Student: I have two sequences to learn from. The target is a response regulator receiver domain-containing protein from Arenibacter, possibly just one domain of it.

Target: MNFSIIDDDELYVFLIKKTLTKVAPIQFTNVFGNGLDAYNFIKENRENQDLLPDVLLLDLNMPIMDGWEFLEAYTKLKPTICKPIAIYICSSSISPDDVIAAENHIEVTDYIVKPLSKEKINQLLKTFNLSTPPKNSSL

Starting binder, 74 residues: NSEREKEERKEELFEIIMDLMGKLRAYDPKYNPIYYQIKSQFDDDDEEELEELLKLVVKQLRKRGIKVEEEEEQ

Predicted structure:
Amino acid sequence: MNFSIIDDDELYVFLIKKTLTKVAPIQFTNVFGNGLDAYNFIKENRENQDLLPDVLLLDLNMPIMDGWEFLEAYTKLKPTICKPIAIYICSSSISPDDVIAAENHIEVTDYIVKPLSKEKINQLLKTFNLSTPPKNSSL
Amino acid sequence: NSEREKEERKEELFEIIMDLMGKLRAYDPKYNPIYYQIKSQFDDDDEEELEELLKLVVKQLRKRGIKVEEEEEQ
């Protein structure tokens, strides 16, 4: 399972990676400091399952292209992407407007208030496996 | 012995890190939960991880224009 992180806070990225490696053998493919770099990477690799993440941890407050701007661009790009990407917003914001907007966004799987603890990661992994069952090739 | 020296260095790094995190969270309260996360994980970190953590905390302070004092040795 490949994780990518979009977050301009290098301290928080370091802590997320440490916490993730304690929970499971998770592969990290990329870390992006802004939404534009992440968008361009996904666009360029939209047909390459091995380079694309399975899980994307998305911060809201970033330079150049913020998390909401990324989601707007991603939504237009998604029909061309060769595999599903589970997007989790991971933000320090406790704003009800942000939480409600995330709950109403078709591309957002869940909203996680920082920090991303071991317990939250275990919940994410459990929910991801339950909500994304293996494609049934017997049909 | 080398094991005691590593542990003493880790404790010195941790004290510096927590002092700087105290400054960082005072200016930016979103780091309050992260302050306690770092504190709770100290025993699990090795010296190289603590050195990287220190560099990152200093970088965050400098991005906000917060003075990093030169009183780093203990």

How does this design sit on the target?

Tutor: Three binder helices cover a patch built mainly from the target's D9 to K22, with P115 at its edge. On binder helix 2, Y31 hydrogen-bonds to the target's D9 and rests on L11, I34 leans on Y12, Q37 hydrogen-bonds to T19, and I38 meets L15. In the loop that follows, D44 and D45 pair with the target's K22 and K18. On helix 3, L53 and L56 cover greasy F14 and L11, while K59 pairs with E10. The structures and the effects on binding are all a prediction model's reasonable guesses, not measurements.

Student: Step 1 is Y31K + D44E + L56V. Y31 touches D9 and L11, D44 pairs with K22, and L56 covers E10, L11 and F14. What happens?

Tutor: Predicted binding is greatly reduced, so the baseline stays. K31 forms a salt bridge with the target's D9 but no longer covers L11, E44 loses K22, and V56 keeps only L11 and F14. Lysine's charge suits D9, but it probably doesn't replace tyrosine's aromatic bulk.

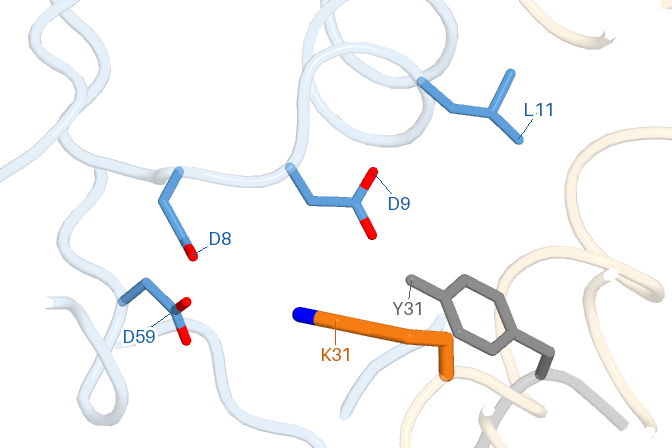
Close-up of Y31K, with the old side chain gray, the new one orange and the target's D8, D9, L11 and D59 blue. Here and below, any dashes link polar atoms that lie close in one sampled model; a bond that most other predictions lack is treated as absent in the text.

Student: Step 2 is L56I + R64H on the same baseline. L56 covers the target's E10, L11 and F14; R64, also on helix 3, touches nothing. Does it help?

Tutor: No, this pair is predicted to bind worse, and neither mutation is kept. I56 still covers L11 and F14 but leaves E10, and H64 is as idle as R64. Elsewhere, the binder's Y31 and Q60 both lose hydrogen bonds to the target's D9, which may be the larger cost.

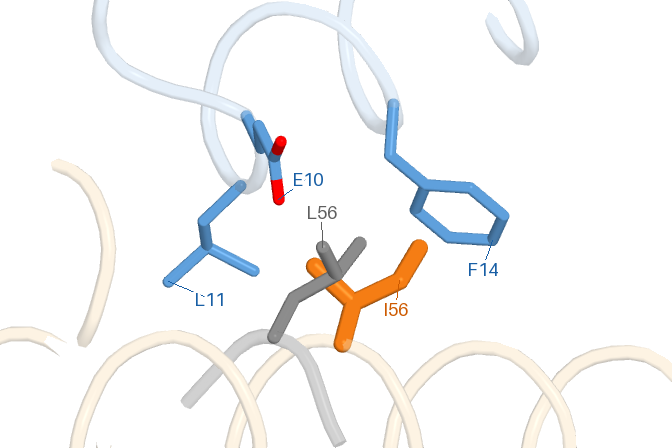
Close-up of L56I near the target's E10, L11 and F14.

Student: Step 3 is L24A + D45G. L24, on helix 1, only grazes the target's L11, and D45 in the loop pairs with K18.

Tutor: The prediction is a loss, and the baseline stands. Neither new residue touches the target. Glycine has no side chain to offer K18, and Y31 also lets go of D9 and L11, so the harm can't be pinned on one mutation.

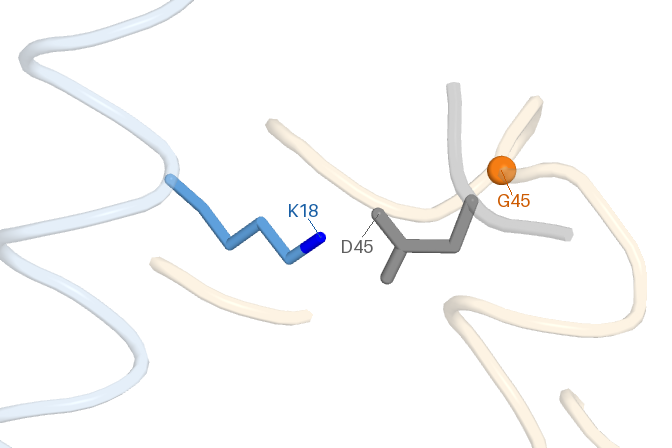
Close-up of D45G near the target's K18.

Student: Step 4 is Y31D + Q37F + L53Q. Y31 holds D9 and L11, Q37 hydrogen-bonds to T19, and L53 rests on F14. How does that come out?

Tutor: Together they are predicted to diminish binding, so none is carried forward. F37 finds the target's Y12, L15 and P115, and Q53 keeps F14 while adding L15 and a hydrogen bond to K18. D31, however, puts a negative charge close to the target's negative D9, and that repulsion is a likely reason.

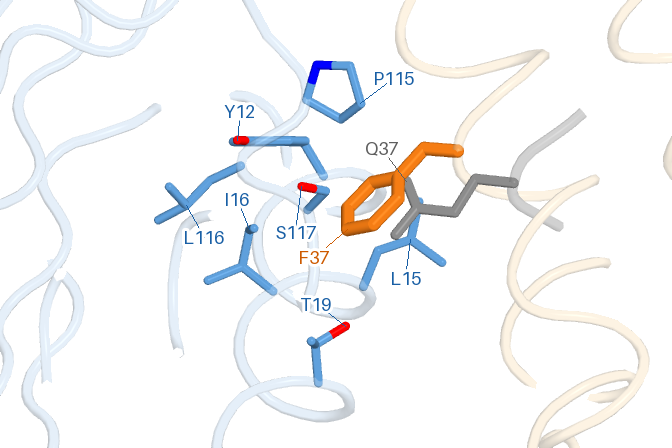
Close-up of Q37F near the target's Y12, L15, T19 and P115.

Student: Step 5 is D45Q + K59M + K63D. D45 pairs with the target's K18, K59 pairs with E10, and K63 lightly brushes D8.

Tutor: Predicted binding is unchanged, and the baseline stays as it is. Q45 and M59 keep only slight contact with K18 and E10, and D63 has none. Meanwhile the binder's E49 forms a salt bridge with K18 and F42 settles on L15 and K18, which may make up for the lost charge pairs.

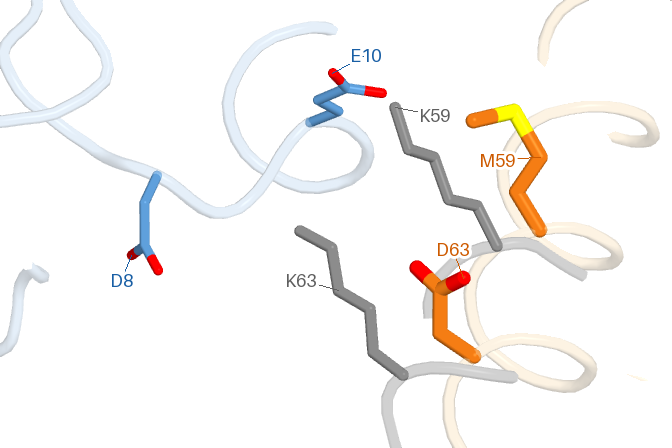
Close-up of K59M + K63D near the target's D8 and E10.

Student: Step 6 is I34A + Q37N, both on helix 2. I34 leans on the target's Y12, and Q37 hydrogen-bonds to T19.

Tutor: This double mutation is predicted to bind better, so A34 and N37 join the baseline. Neither touches the target directly. Instead the binder sits differently: K30 pairs with D9 and rests on Y12, and Y35 reaches P115. The new pairing of opposite charges is a plausible source of the gain, though the two mutations can't be separated.

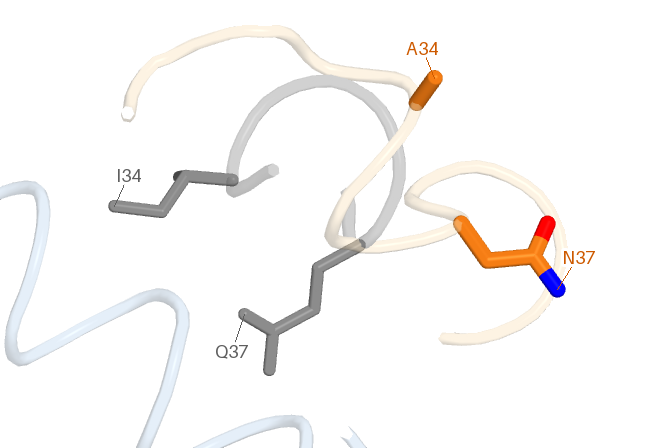
Close-up of I34A + Q37N, with the old binder laid onto the new pose and no target residue close enough to be drawn.

Student: On that new baseline, step 7 is P33G + K59R. P33 has no lasting contact, and K59 pairs with the target's E10.

Tutor: Predicted binding is unchanged, and neither mutation is kept. R59 holds the same salt bridge with E10, as expected from its matching charge. G33 only grazes Y12 and P115. The binder shifts, and contacts are traded: M21 meets L11 and Y31 meets Y12, while Y35 leaves P115 and Y36 leaves L15.

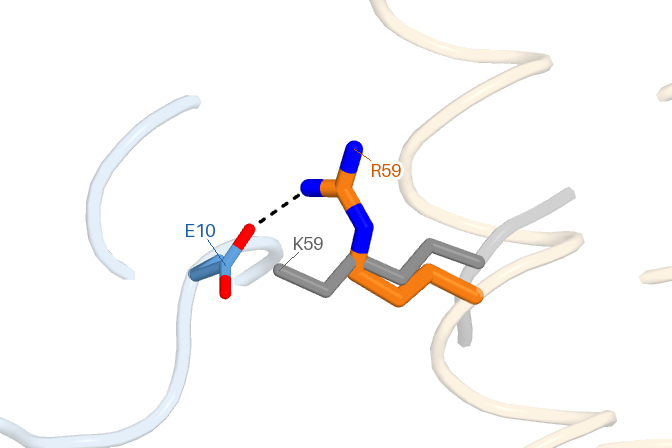
Close-up of K59R near the target's E10.

Student: Step 8 is Y35H + Q41Y + L56Y. Y35 rests on the target's P115, Q41 lies along K18 and K22, and L56 covers L11 and F14.

Tutor: There is a large predicted loss, and the baseline holds. Y41 does gain L15 and a hydrogen bond to T19, and Y56 touches E10, L11 and F14. H35 barely reaches P115, though, and in the shifted pose K30 loses its salt bridge with D9 and Y31 its hydrogen bond there. Those lost polar links to D9 probably outweigh the new contacts.

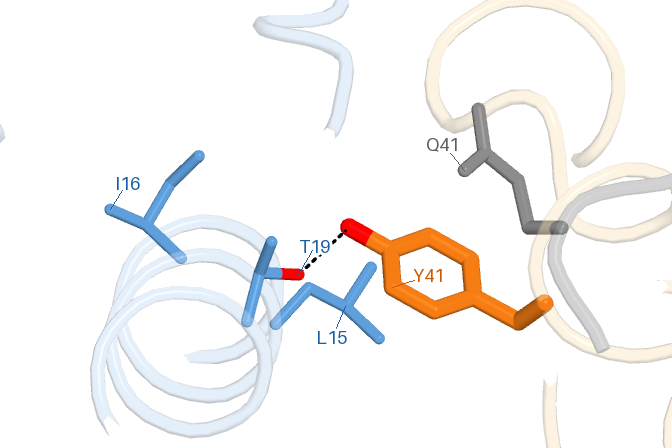
Close-up of Q41Y near the target's L15, I16 and T19, with the old binder laid onto the new pose.

Student: Step 9 is Y31I + Y36V + Q60N. Y31 holds the target's D9 and L11, Y36 rests on L15, and Q60 on L11.

Tutor: Binding is predicted to be much worse, so all three are dropped. I31 and V36 touch nothing on the target, and N60 only skims D9 and L11. K30 loses D9 as well. Isoleucine can't form tyrosine's side-chain hydrogen bond, which probably contributes.

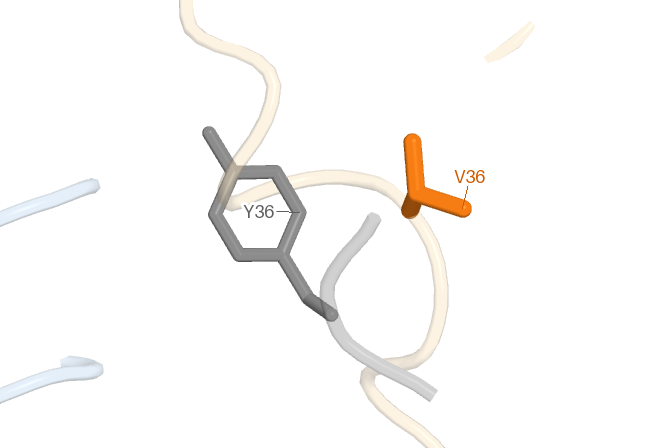
Close-up of Y36V, with the old binder laid onto the new pose and no target residue close enough to be drawn.

Student: Step 10 is Q41L + L56V. Q41 lies along the target's K18 and K22, and L56 covers L11 and F14.

Tutor: Predicted binding is reduced, and the baseline remains. L41 keeps both lysines, adds T19 and makes a backbone hydrogen bond to K22. V56 gains E10 but loses F14, while I38 leaves L15 and E49 loses its salt bridge with K18. Those losses may explain the result, but they don't say which mutation is at fault.

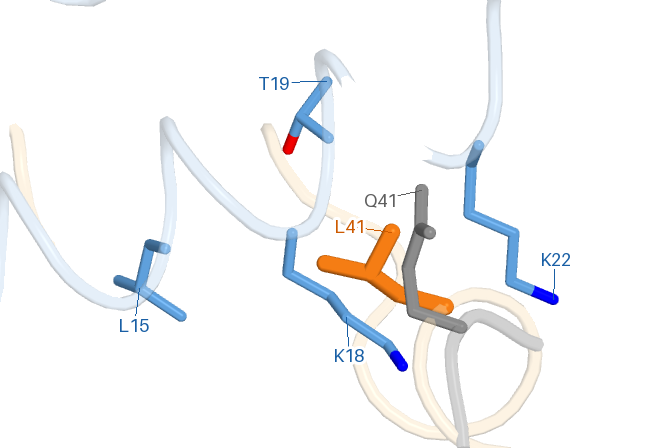
Close-up of Q41L near the target's L15, K18, T19 and K22.

Student: Step 11 is P33G + K39I + Q41L. P33 and K39 have no lasting contact, and Q41 lies along the target's K18 and K22.

Tutor: The trio is predicted to boost binding, and all three mutations enter the baseline. L41 now covers L15, K18, T19 and K22, with a backbone hydrogen bond to K22. G33 grazes Y12 and P115, and I39 touches nothing. Leucine's greasy side chain probably suits L15 and the carbon chains of the lysines, but the trio isn't split up here.

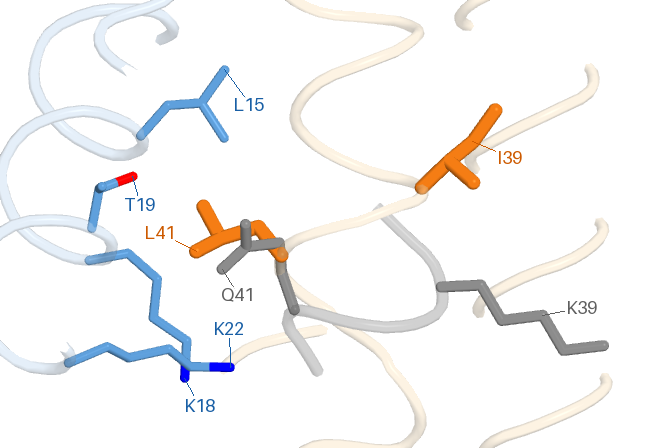
Close-up of K39I + Q41L near the target's L15, K18, T19 and K22, with the old binder laid onto the new pose.

Student: Step 12 is Y31H + L41F + E49L. Y31 touches the target's D9, L11 and Y12, L41 covers L15, K18, T19 and K22, and E49 pairs with K18.

Tutor: Predicted binding falls sharply, so the baseline is kept. H31 still hydrogen-bonds to D9 but loses its neighbors, F41 swaps most of its patch for T19 and K118, and L49 rests on K18 without a charge to pair with it. K30 also loses its salt bridge with D9. Losing two charge pairs is a likely part of the cost.

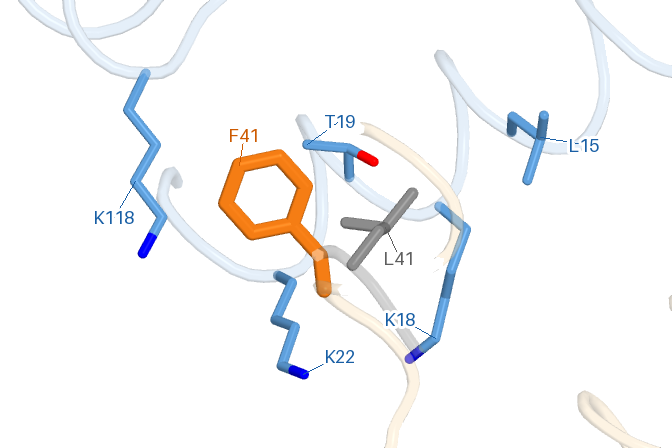
Close-up of L41F near the target's L15, K18, T19, K22 and K118.

Student: Step 13 is N37Q + F42Y + Q60T. N37 now rests on the target's P115, F42 covers F14, L15 and K18, and Q60 rests on L11.

Tutor: The set is predicted to bind worse, and the baseline doesn't move. Q37 gains L15 and hydrogen bonds to T19 and the backbone of L116. Y42 loses all its contacts, and T60 only grazes L11. Losing F42's greasy cover is a reasonable suspect.

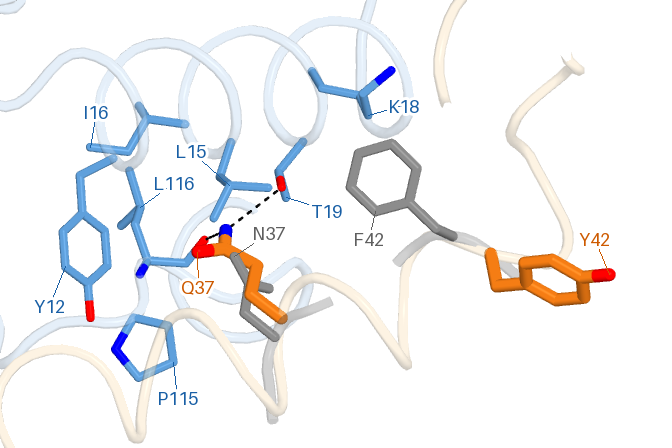
Close-up of N37Q + F42Y near the target's L15, K18, T19, P115 and L116.

Student: Step 14 is D19R + L56V + Q60T. D19, on helix 1, touches nothing, L56 covers the target's E10, L11 and F14, and Q60 rests on L11.

Tutor: This is a predicted gain, and the three mutations become part of the baseline. V56 keeps all of L56's contacts, R19 has none, and T60 just brushes L11. K59 now rests on E10, while V57 leaves L11. These modest changes don't clearly explain the improvement.

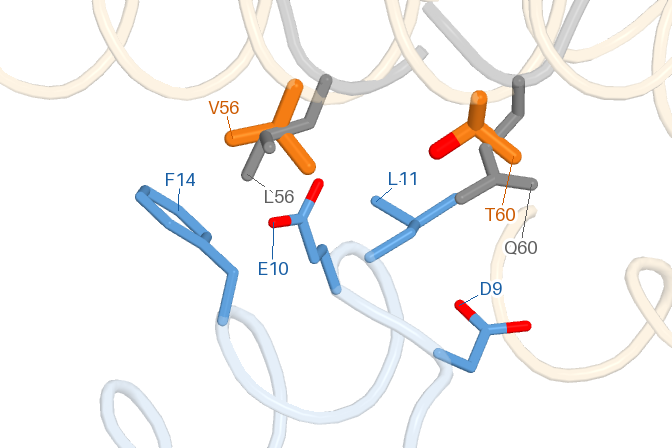
Close-up of L56V + Q60T near the target's D9, E10, L11 and F14.

Student: Step 15 is S40E + E47A + E73L. None of the three old residues touches the target.

Tutor: Predicted binding holds level, and the baseline is unaltered. E40 reaches the target's K118 but also sits close to E119, whose like charge may cancel any benefit. A47 and L73 stay clear of the target.

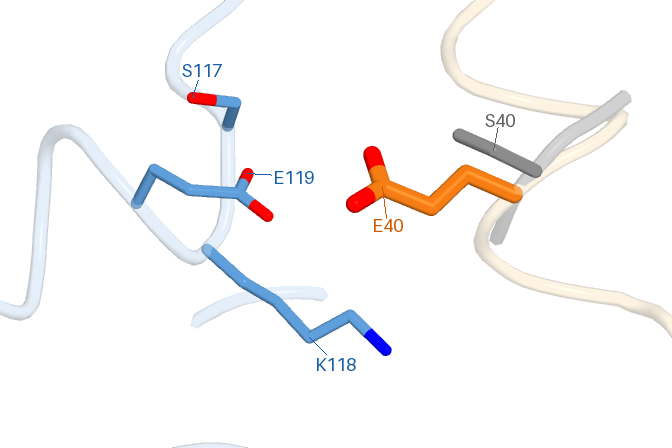
Close-up of S40E near the target's S117, K118 and E119.

Student: Step 16 is E8R + G22R, both on helix 1, where neither old residue meets the target.

Tutor: No real change is predicted, so the baseline stays put. Both arginines also remain out of contact, which fits the flat result.

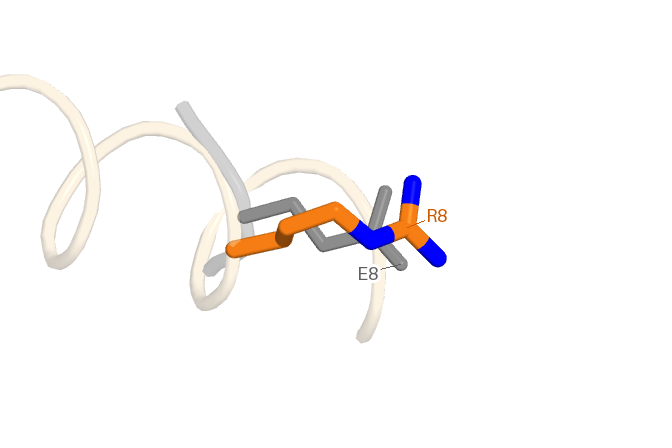
Close-up of E8R, with no target residue close enough to be drawn.

Student: Step 17 is N37Q + E49Q. N37 rests on the target's P115, and E49 pairs with K18.

Tutor: Predicted binding is about the same, and the baseline stands. Q37 keeps P115 and adds hydrogen bonds to T19 and the backbone of L116. Q49 swaps the salt bridge for a hydrogen bond to K18, and F42 leaves L15. The gains and losses may balance.

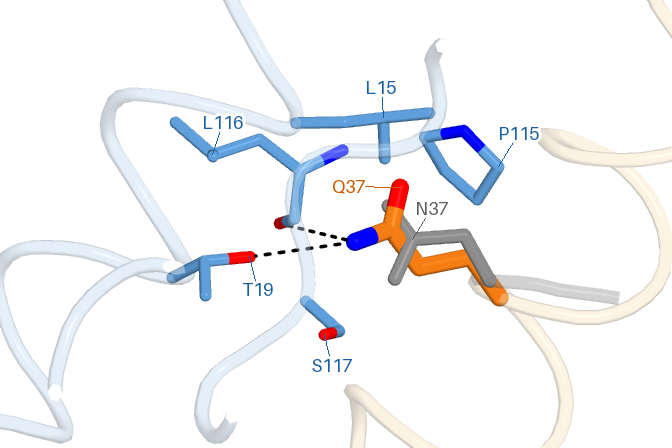
Close-up of N37Q near the target's L15, T19, P115, L116 and S117.

Student: So which design is best overall?

Tutor: It is the one from step 14, carrying D19R, P33G, I34A, Q37N, K39I, Q41L, L56V and Q60T. It has a large predicted gain over the start.

Best design: NSEREKEERKEELFEIIMRLMGKLRAYDPKYNGAYYNIISLFDDDDEEELEELLKVVVKTLRKRGIKVEEEEEQ

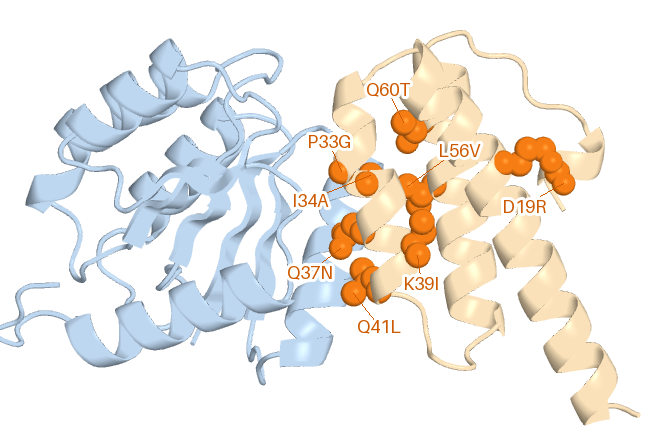
The whole final complex, target pale blue and binder pale orange, with the side chains that differ from the start as orange spheres.

Student: What does this target want from a binder?

Tutor: The predictions favor a tyrosine at binder position 31, where the target offers D9 beside greasy L11 and Y12. Lysine, aspartate, isoleucine and histidine there all sit in losing sets, though always with other mutations. K30 suits D9 too, and its salt bridge is missing in several of the poorer designs.

Around the target's F14, L15 and L11, the model favors greasy cover from F42, L53 and position 56. Valine at 56 appears in both losing and winning sets, so its value seems to depend on its surroundings. Position 41 looks best as leucine in the company of P33G and K39I; the sets with tyrosine or phenylalanine there do much worse.

The target's K18 and K22 welcome acids nearby, such as E49 and D43, but no single pair looks essential: E49Q and D45Q both appear in sets with no predicted change. K59 is similarly forgiving opposite E10, and position 37 accepts asparagine or glutamine.

What to avoid is negative charge beside D9, the loss of tyrosine 31, and giving up greasy cover near F14. Changes far from the target, as in step 16, mostly look neutral. Because most mutations are tested in groups, these are leanings to test one at a time, not rules.